Reading a nanobody interface on a DUF2935 protein

Target, a DUF2935 domain-containing protein from Bacillota, or possibly one domain of it: MRYNYGEKLPLRIVDEIEFWKMQEAEHTLVIRQLEAEFVTALANWENALSQTQGLATRYAEALTRYGNRVPHEVRDQIINLTAFSYKQSQGFIHLVNQIVAGSAAVRSMPVAVAVLNHIRRESEYFLGISHSVLMNH

Starting nanobody: QVQLVESGGGLVRPGGSLRLSCAASGSDIYEYNMGWYRQAPGKQRELVARINPFGSTDYADSVKGRFTISRDNAKNAVYLQMNSLKPEDTAVYYCNAKDPLFPEDTYWGQGTQVTVSS

Folding the sequences together gives this model.
Amino acid sequence: MRYNYGEKLPLRIVDEIEFWKMQEAEHTLVIRQLEAEFVTALANWENALSQTQGLATRYAEALTRYGNRVPHEVRDQIINLTAFSYKQSQGFIHLVNQIVAGSAAVRSMPVAVAVLNHIRRESEYFLGISHSVLMNH
Amino acid sequence: QVQLVESGGGLVRPGGSLRLSCAASGSDIYEYNMGWYRQAPGKQRELVARINPFGSTDYADSVKGRFTISRDNAKNAVYLQMNSLKPEDTAVYYCNAKDPLFPEDTYWGQGTQVTVSS
Repeated sequence: MRYNYGEKLPLRIVDEIEFWKMQEAEHTLVIRQLEAEFVTALANWENALSQTQGLATRYAEALTRYGNRVPHEVRDQIINLTAFSYKQSQGFIHLVNQIVAGSAAVRSMPVAVAVLNHIRRESEYFLGISHSVLMNH
Repeated sequence: QVQLVESGGGLVRPGGSLRLSCAASGSDIYEYNMGWYRQAPGKQRELVARINPFGSTDYADSVKGRFTISRDNAKNAVYLQMNSLKPEDTAVYYCNAKDPLFPEDTYWGQGTQVTVSS
């Protein structure tokens, strides 16, 4: 999928980051109900993802206040946030894959496997969005 | 309002090491570009190292490979590890916080003296 919103691209991608980082942080809580061995790692991931969500919220507020007059430095910072968020979601997907591969408890429960695969696919969707923005900026 | 307090300065011999600390209060620093600047007597203040909210770092050429900036958002602190110190590194070192979205929001510490001498 290709995203090209012209002058609205900074706010659009920041809104996507805010939403999907909230979703990924919530997904860590779901995974913690299914797998006990990764609790500390998932707690650290929840904190990191929530912090990225908070930055996105703040950046969206700043873009709204600037309106049509977004400074170049601020536009560059939006790209930095997008690149960071993309790499962060790659790392989260790798964690999900590690849990599916490494947890006998998860693999023995078809419902748990289905839930983790759904979570992974949602993060992969965000990778597509953010990658498209980074390719076209 | 962010308040910044530097510590860890002192007298050290050439080739030695120091670790500077910058403790922040009043606001969480995870949103800010954090940096270290230095000013030697009779010279203008210069950037030494900076680290953005995402962990990207930038160093003055004169300190690359010898100095390392890091941040610990949980402790609301920034550090400068200084290795292989030279007499030319003698200066007052200042911690800096700058809002990447509103650059007018810039905060400075009071500084800590580093002296590299035989």

The site is helical and runs from target Q51 to F84, mixing hydrophobic, aromatic and polar side chains. Numbering is sequential along each chain, not an antibody scheme. All structures and effects on binding here are computed, not measured. Each variant makes one substitution in the baseline, the best design so far.

In the nanobody's CDR1, E31 lies against target L55 and forms a salt bridge with R58. What does E to W at position 31 do?

Result: Predicted affinity is about unchanged, and E31 stays. Tryptophan loses the salt bridge and L55 but rests on R58. New contacts from nanobody Y30 and L101 may compensate.

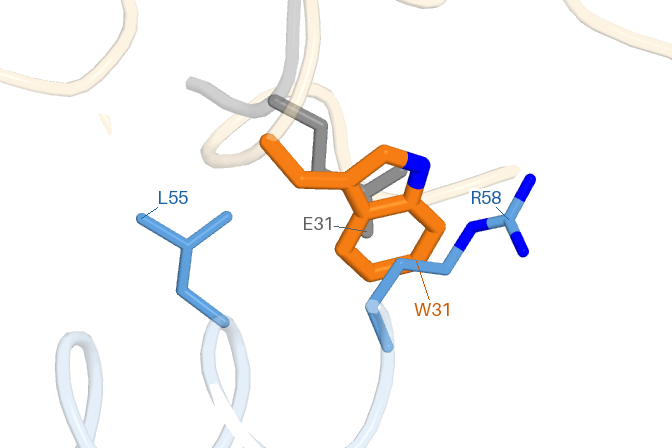
E to W at position 31 beside target L55 and R58, with the old side chain gray, the new one orange and target residues blue. Each close-up shows one of several predicted models, with close polar atoms joined by dashes; the description keeps to bonds found in a majority of the models.

F54, in CDR2, contacts target L55, Y59, N80, L81 and F84. How does F to E at position 54 fare?

Result: The variant is expected to be a much weaker binder. Glutamate keeps only N80 and F84, and its charge probably suits this largely hydrophobic patch poorly.

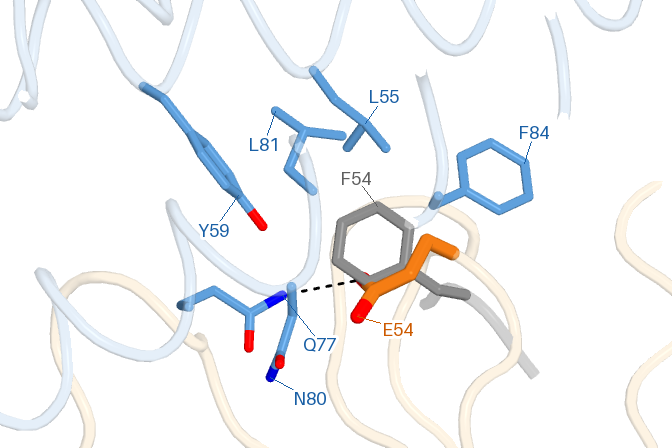
F to E at position 54, with target L55, Y59, N80, L81 and F84.

L101, in CDR3, sits against target R58, Y59 and A62, and its backbone hydrogen-bonds to Y66. What follows from L to D at position 101?

Result: The calculation strongly disfavors it and finds no reliable binding pose. Even with R58 nearby, a short, charged side chain seems a poor replacement for leucine's nonpolar surface.

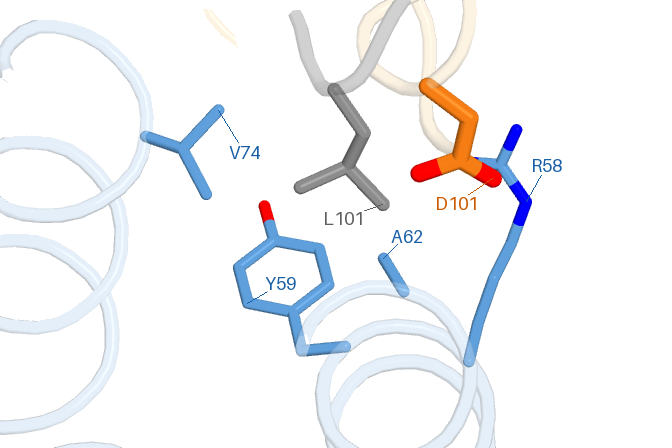
L to D at position 101, overlaid on the baseline's pose, with target R58, Y59, A62 and V74.

F to G at position 54 removes the side chain that meets the target patch around L81 and F84. What is the effect?

Result: Predicted affinity is lower. Glycine only grazes F84, so lost packing is the likely cause.

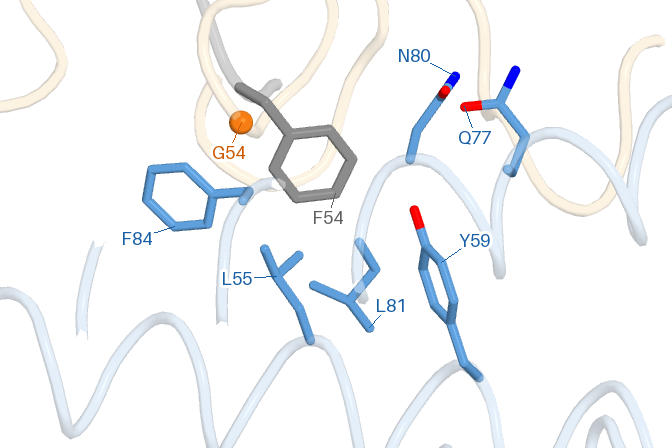
F to G at position 54, with target L55, Y59, N80, L81 and F84.

F102, in CDR3, rests on target A62, R65 and Y66. What happens when F to Y at position 102 adds a hydroxyl?

Result: The predicted effect is positive, and Y102 joins the baseline. The same three contacts remain, so they do not explain the gain. The hydroxyl may suit the polar surroundings of R65.

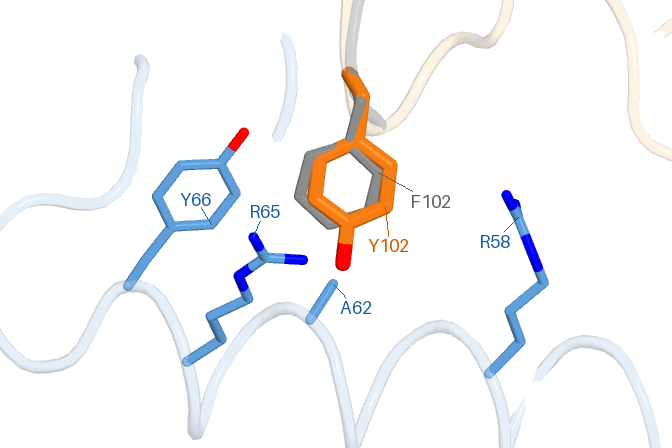
F to Y at position 102, with target A62, R65 and Y66.

Y102 now covers target A62, R65 and Y66. How does Y to N at position 102, a smaller polar residue, compare?

Result: This variant is expected to be a weaker binder. Asparagine just brushes Y66, suggesting that polarity cannot replace the ring's reach.

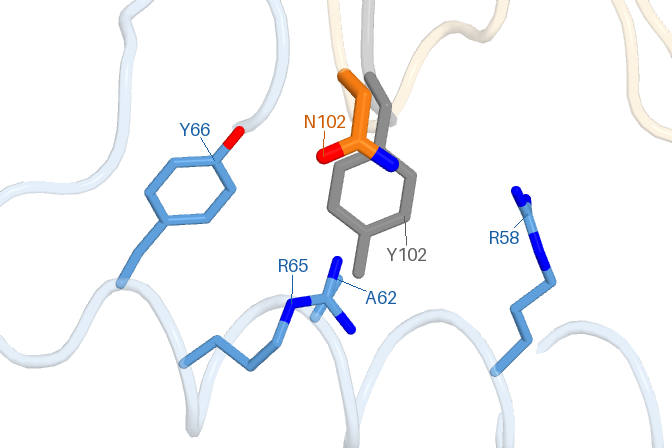
Y to N at position 102, with target A62, R65 and Y66.

L to F at position 101 enlarges the hydrophobic side chain lying against target R58, Y59 and A62. What does the calculation make of it?

Result: Predicted affinity is far lower, with no dependable pose. Since aspartate also fares badly, this spot probably selects for leucine's size and shape as well as its hydrophobicity.

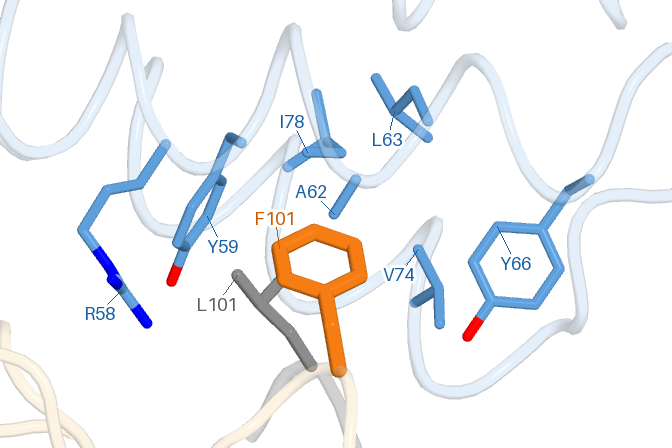
L to F at position 101, with target R58, Y59, A62, Y66 and V74.

In the current baseline, F54 touches target L55, N80, L81 and F84. What does F to W at position 54 bring?

Result: The predicted effect is neutral, and F54 stays. Tryptophan keeps all four contacts, so the patch appears to accept a larger aromatic without rewarding it.

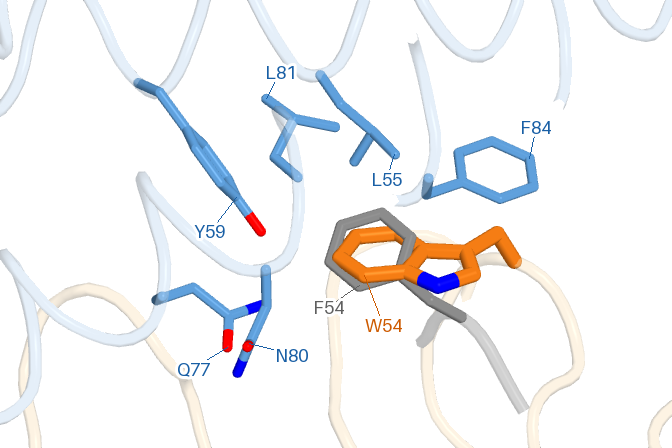
F to W at position 54, with target L55, N80, L81 and F84.

F to L at position 54 offers those same target residues an aliphatic side chain. How does it compare?

Result: Leucine is disfavored by the calculation. It holds L81 and F84 but loses L55 and N80, perhaps because it covers less surface than a ring.

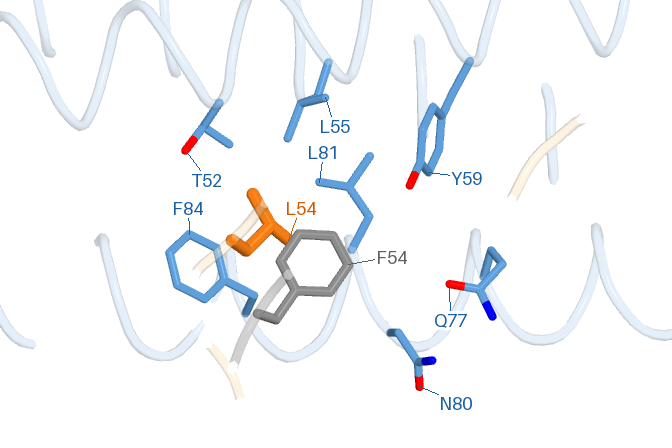
F to L at position 54, with target L55, N80, L81 and F84.

Y30, in CDR1, leans on target L55. What comes of Y to D at position 30?

Result: Predicted affinity falls. Aspartate makes no lasting contact, and target R58 loses both its salt bridge with nanobody D99 and its packing with L101. Nanobody P103 picks up target E73 and V74, so the tyrosine may help set how the binder sits.

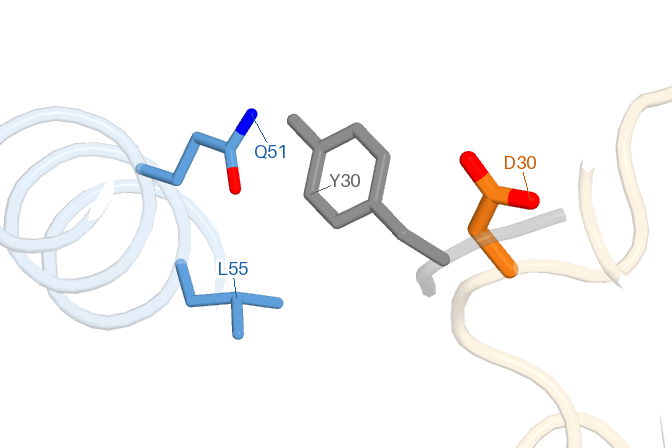
Y to D at position 30, with target Q51 and L55.

P103, in CDR3, makes only glancing contact with target Y66. Does P to G at position 103 change anything?

Result: The variant is expected to bind about as well, and P103 stays. Glycine has no persistent target contact, suggesting that this position contributes little.

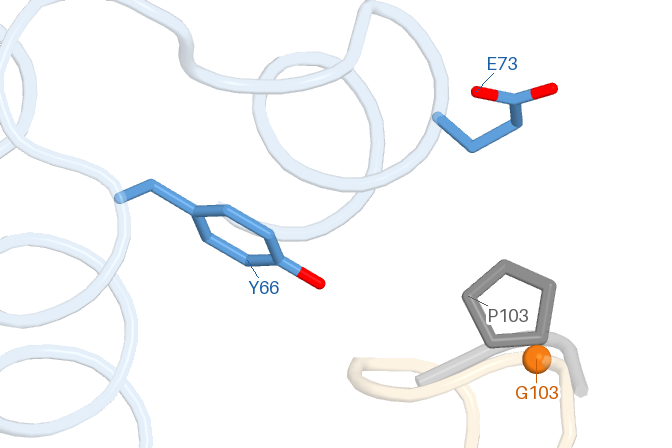
P to G at position 103, with target Y66 and E73.

P100, also in CDR3, sits against target Q77. What does P to N at position 100 do?

Result: The predicted effect is negative, although asparagine keeps that contact and adds a hydrogen bond to Q77. The contacts do not explain the loss; proline's rigid backbone may help shape the loop.

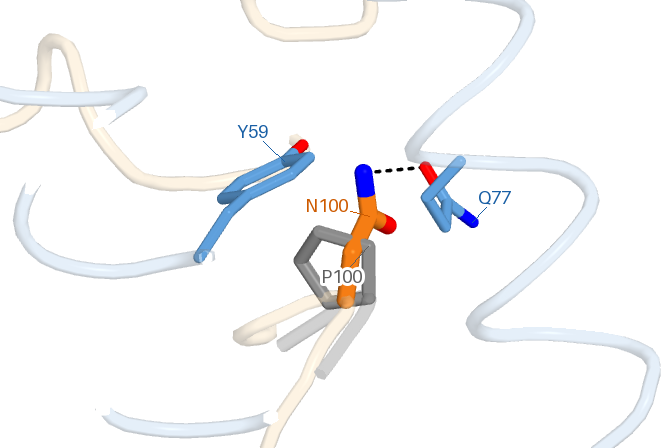
P to N at position 100, with target Y59 and Q77.

F to I at position 54 sets a beta-branched side chain where the ring meets target L55, N80, L81 and F84. How does it fare?

Result: The calculation disfavors it strongly. Isoleucine loses only L55, too little to explain a steeper drop than glycine's. Branching next to the backbone may fit this loop poorly.

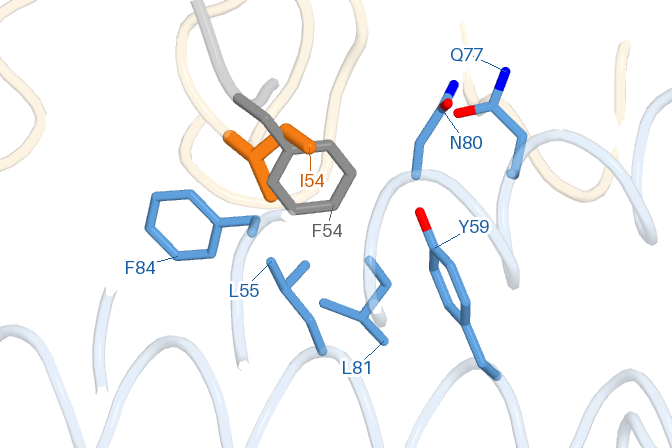
F to I at position 54, with target L55, N80, L81 and F84.

P to K at position 100 replaces the ring touching target Q77 with a long, positive side chain. What follows?

Result: A much weaker binder is expected, and no trustworthy pose emerges. As with asparagine, loop rigidity may be lost, and lysine's length and charge could add to the cost.

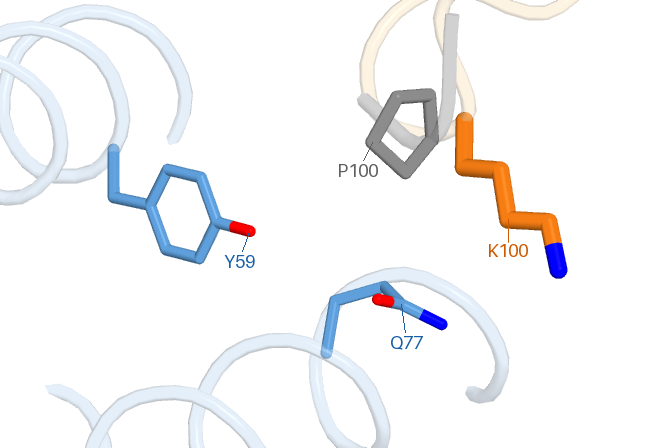
P to K at position 100, with target Y59 and Q77.

P53, in CDR2, lightly touches target Q77. What is the effect of P to V at position 53?

Result: Predicted affinity is higher, and V53 enters the baseline. Valine skims Y59 and Q77, while nanobody F54 loses target L55. These changes hardly explain the gain; a compact residue other than proline may let the loop settle better.

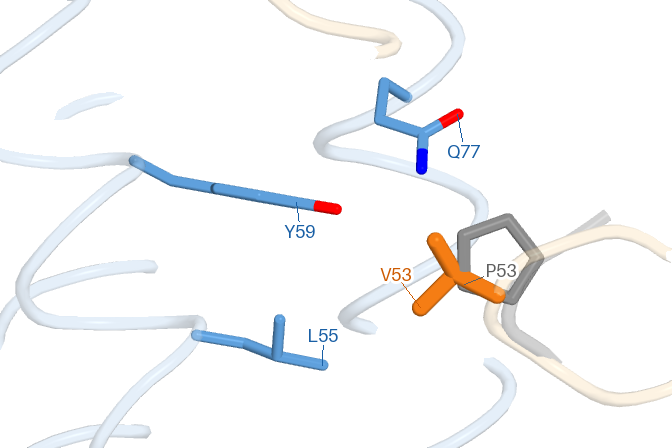
P to V at position 53, with target L55, Y59 and Q77.

V53 makes light contact with target Y59 and Q77. What happens with V to Y at position 53?

Result: The predicted effect is strongly negative, even though tyrosine lies against L55 and Y59 and hydrogen-bonds to Y59. More contact does not ensure a better fit, and its bulk may disturb neighboring packing.

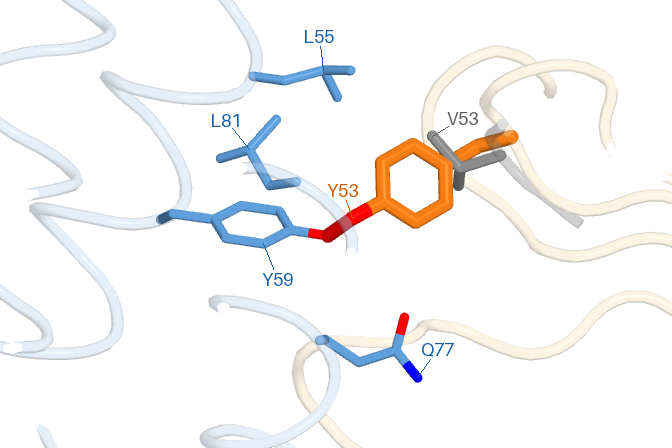
V to Y at position 53, with target L55, Y59, Q77 and L81.

The best design carries F to Y at position 102 and P to V at position 53. It is expected to be a much stronger binder than the start, and in its confidently modelled interface Y102 hydrogen-bonds to target R65.

Final nanobody: QVQLVESGGGLVRPGGSLRLSCAASGSDIYEYNMGWYRQAPGKQRELVARINVFGSTDYADSVKGRFTISRDNAKNAVYLQMNSLKPEDTAVYYCNAKDPLYPEDTYWGQGTQVTVSS

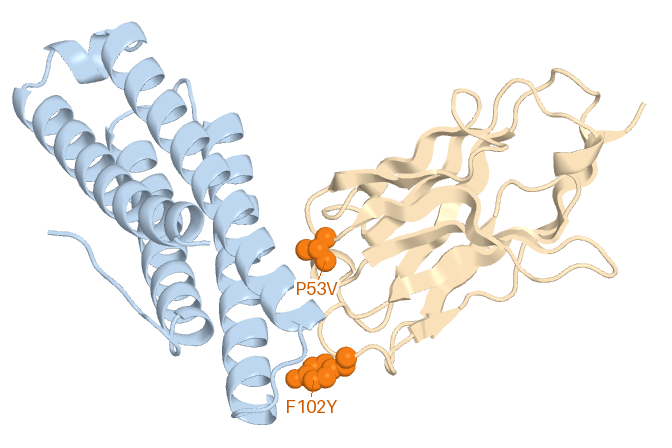
The whole final complex, with the target pale blue, the nanobody pale orange and the side chains that differ from the start as orange spheres.

The predictions favor an aromatic ring at nanobody position 54, against target N80, L81 and F84, and leucine at 101, against R58, Y59 and A62. They favor tyrosine at 102 for target R65 and Y66, tyrosine at 30 for Q51 and L55, proline at 100 beside Q77, and compact valine at 53. Nanobody E31 and D99 form salt bridges with target R58, though 31 accepts tryptophan and D99 is untested. Position 103 tolerates glycine.

The predictions argue against acidic residues at 30, 54 and 101, aliphatic residues or glycine at 54, large rings at 53 and 101, asparagine at 102, and trading P100 for asparagine or lysine.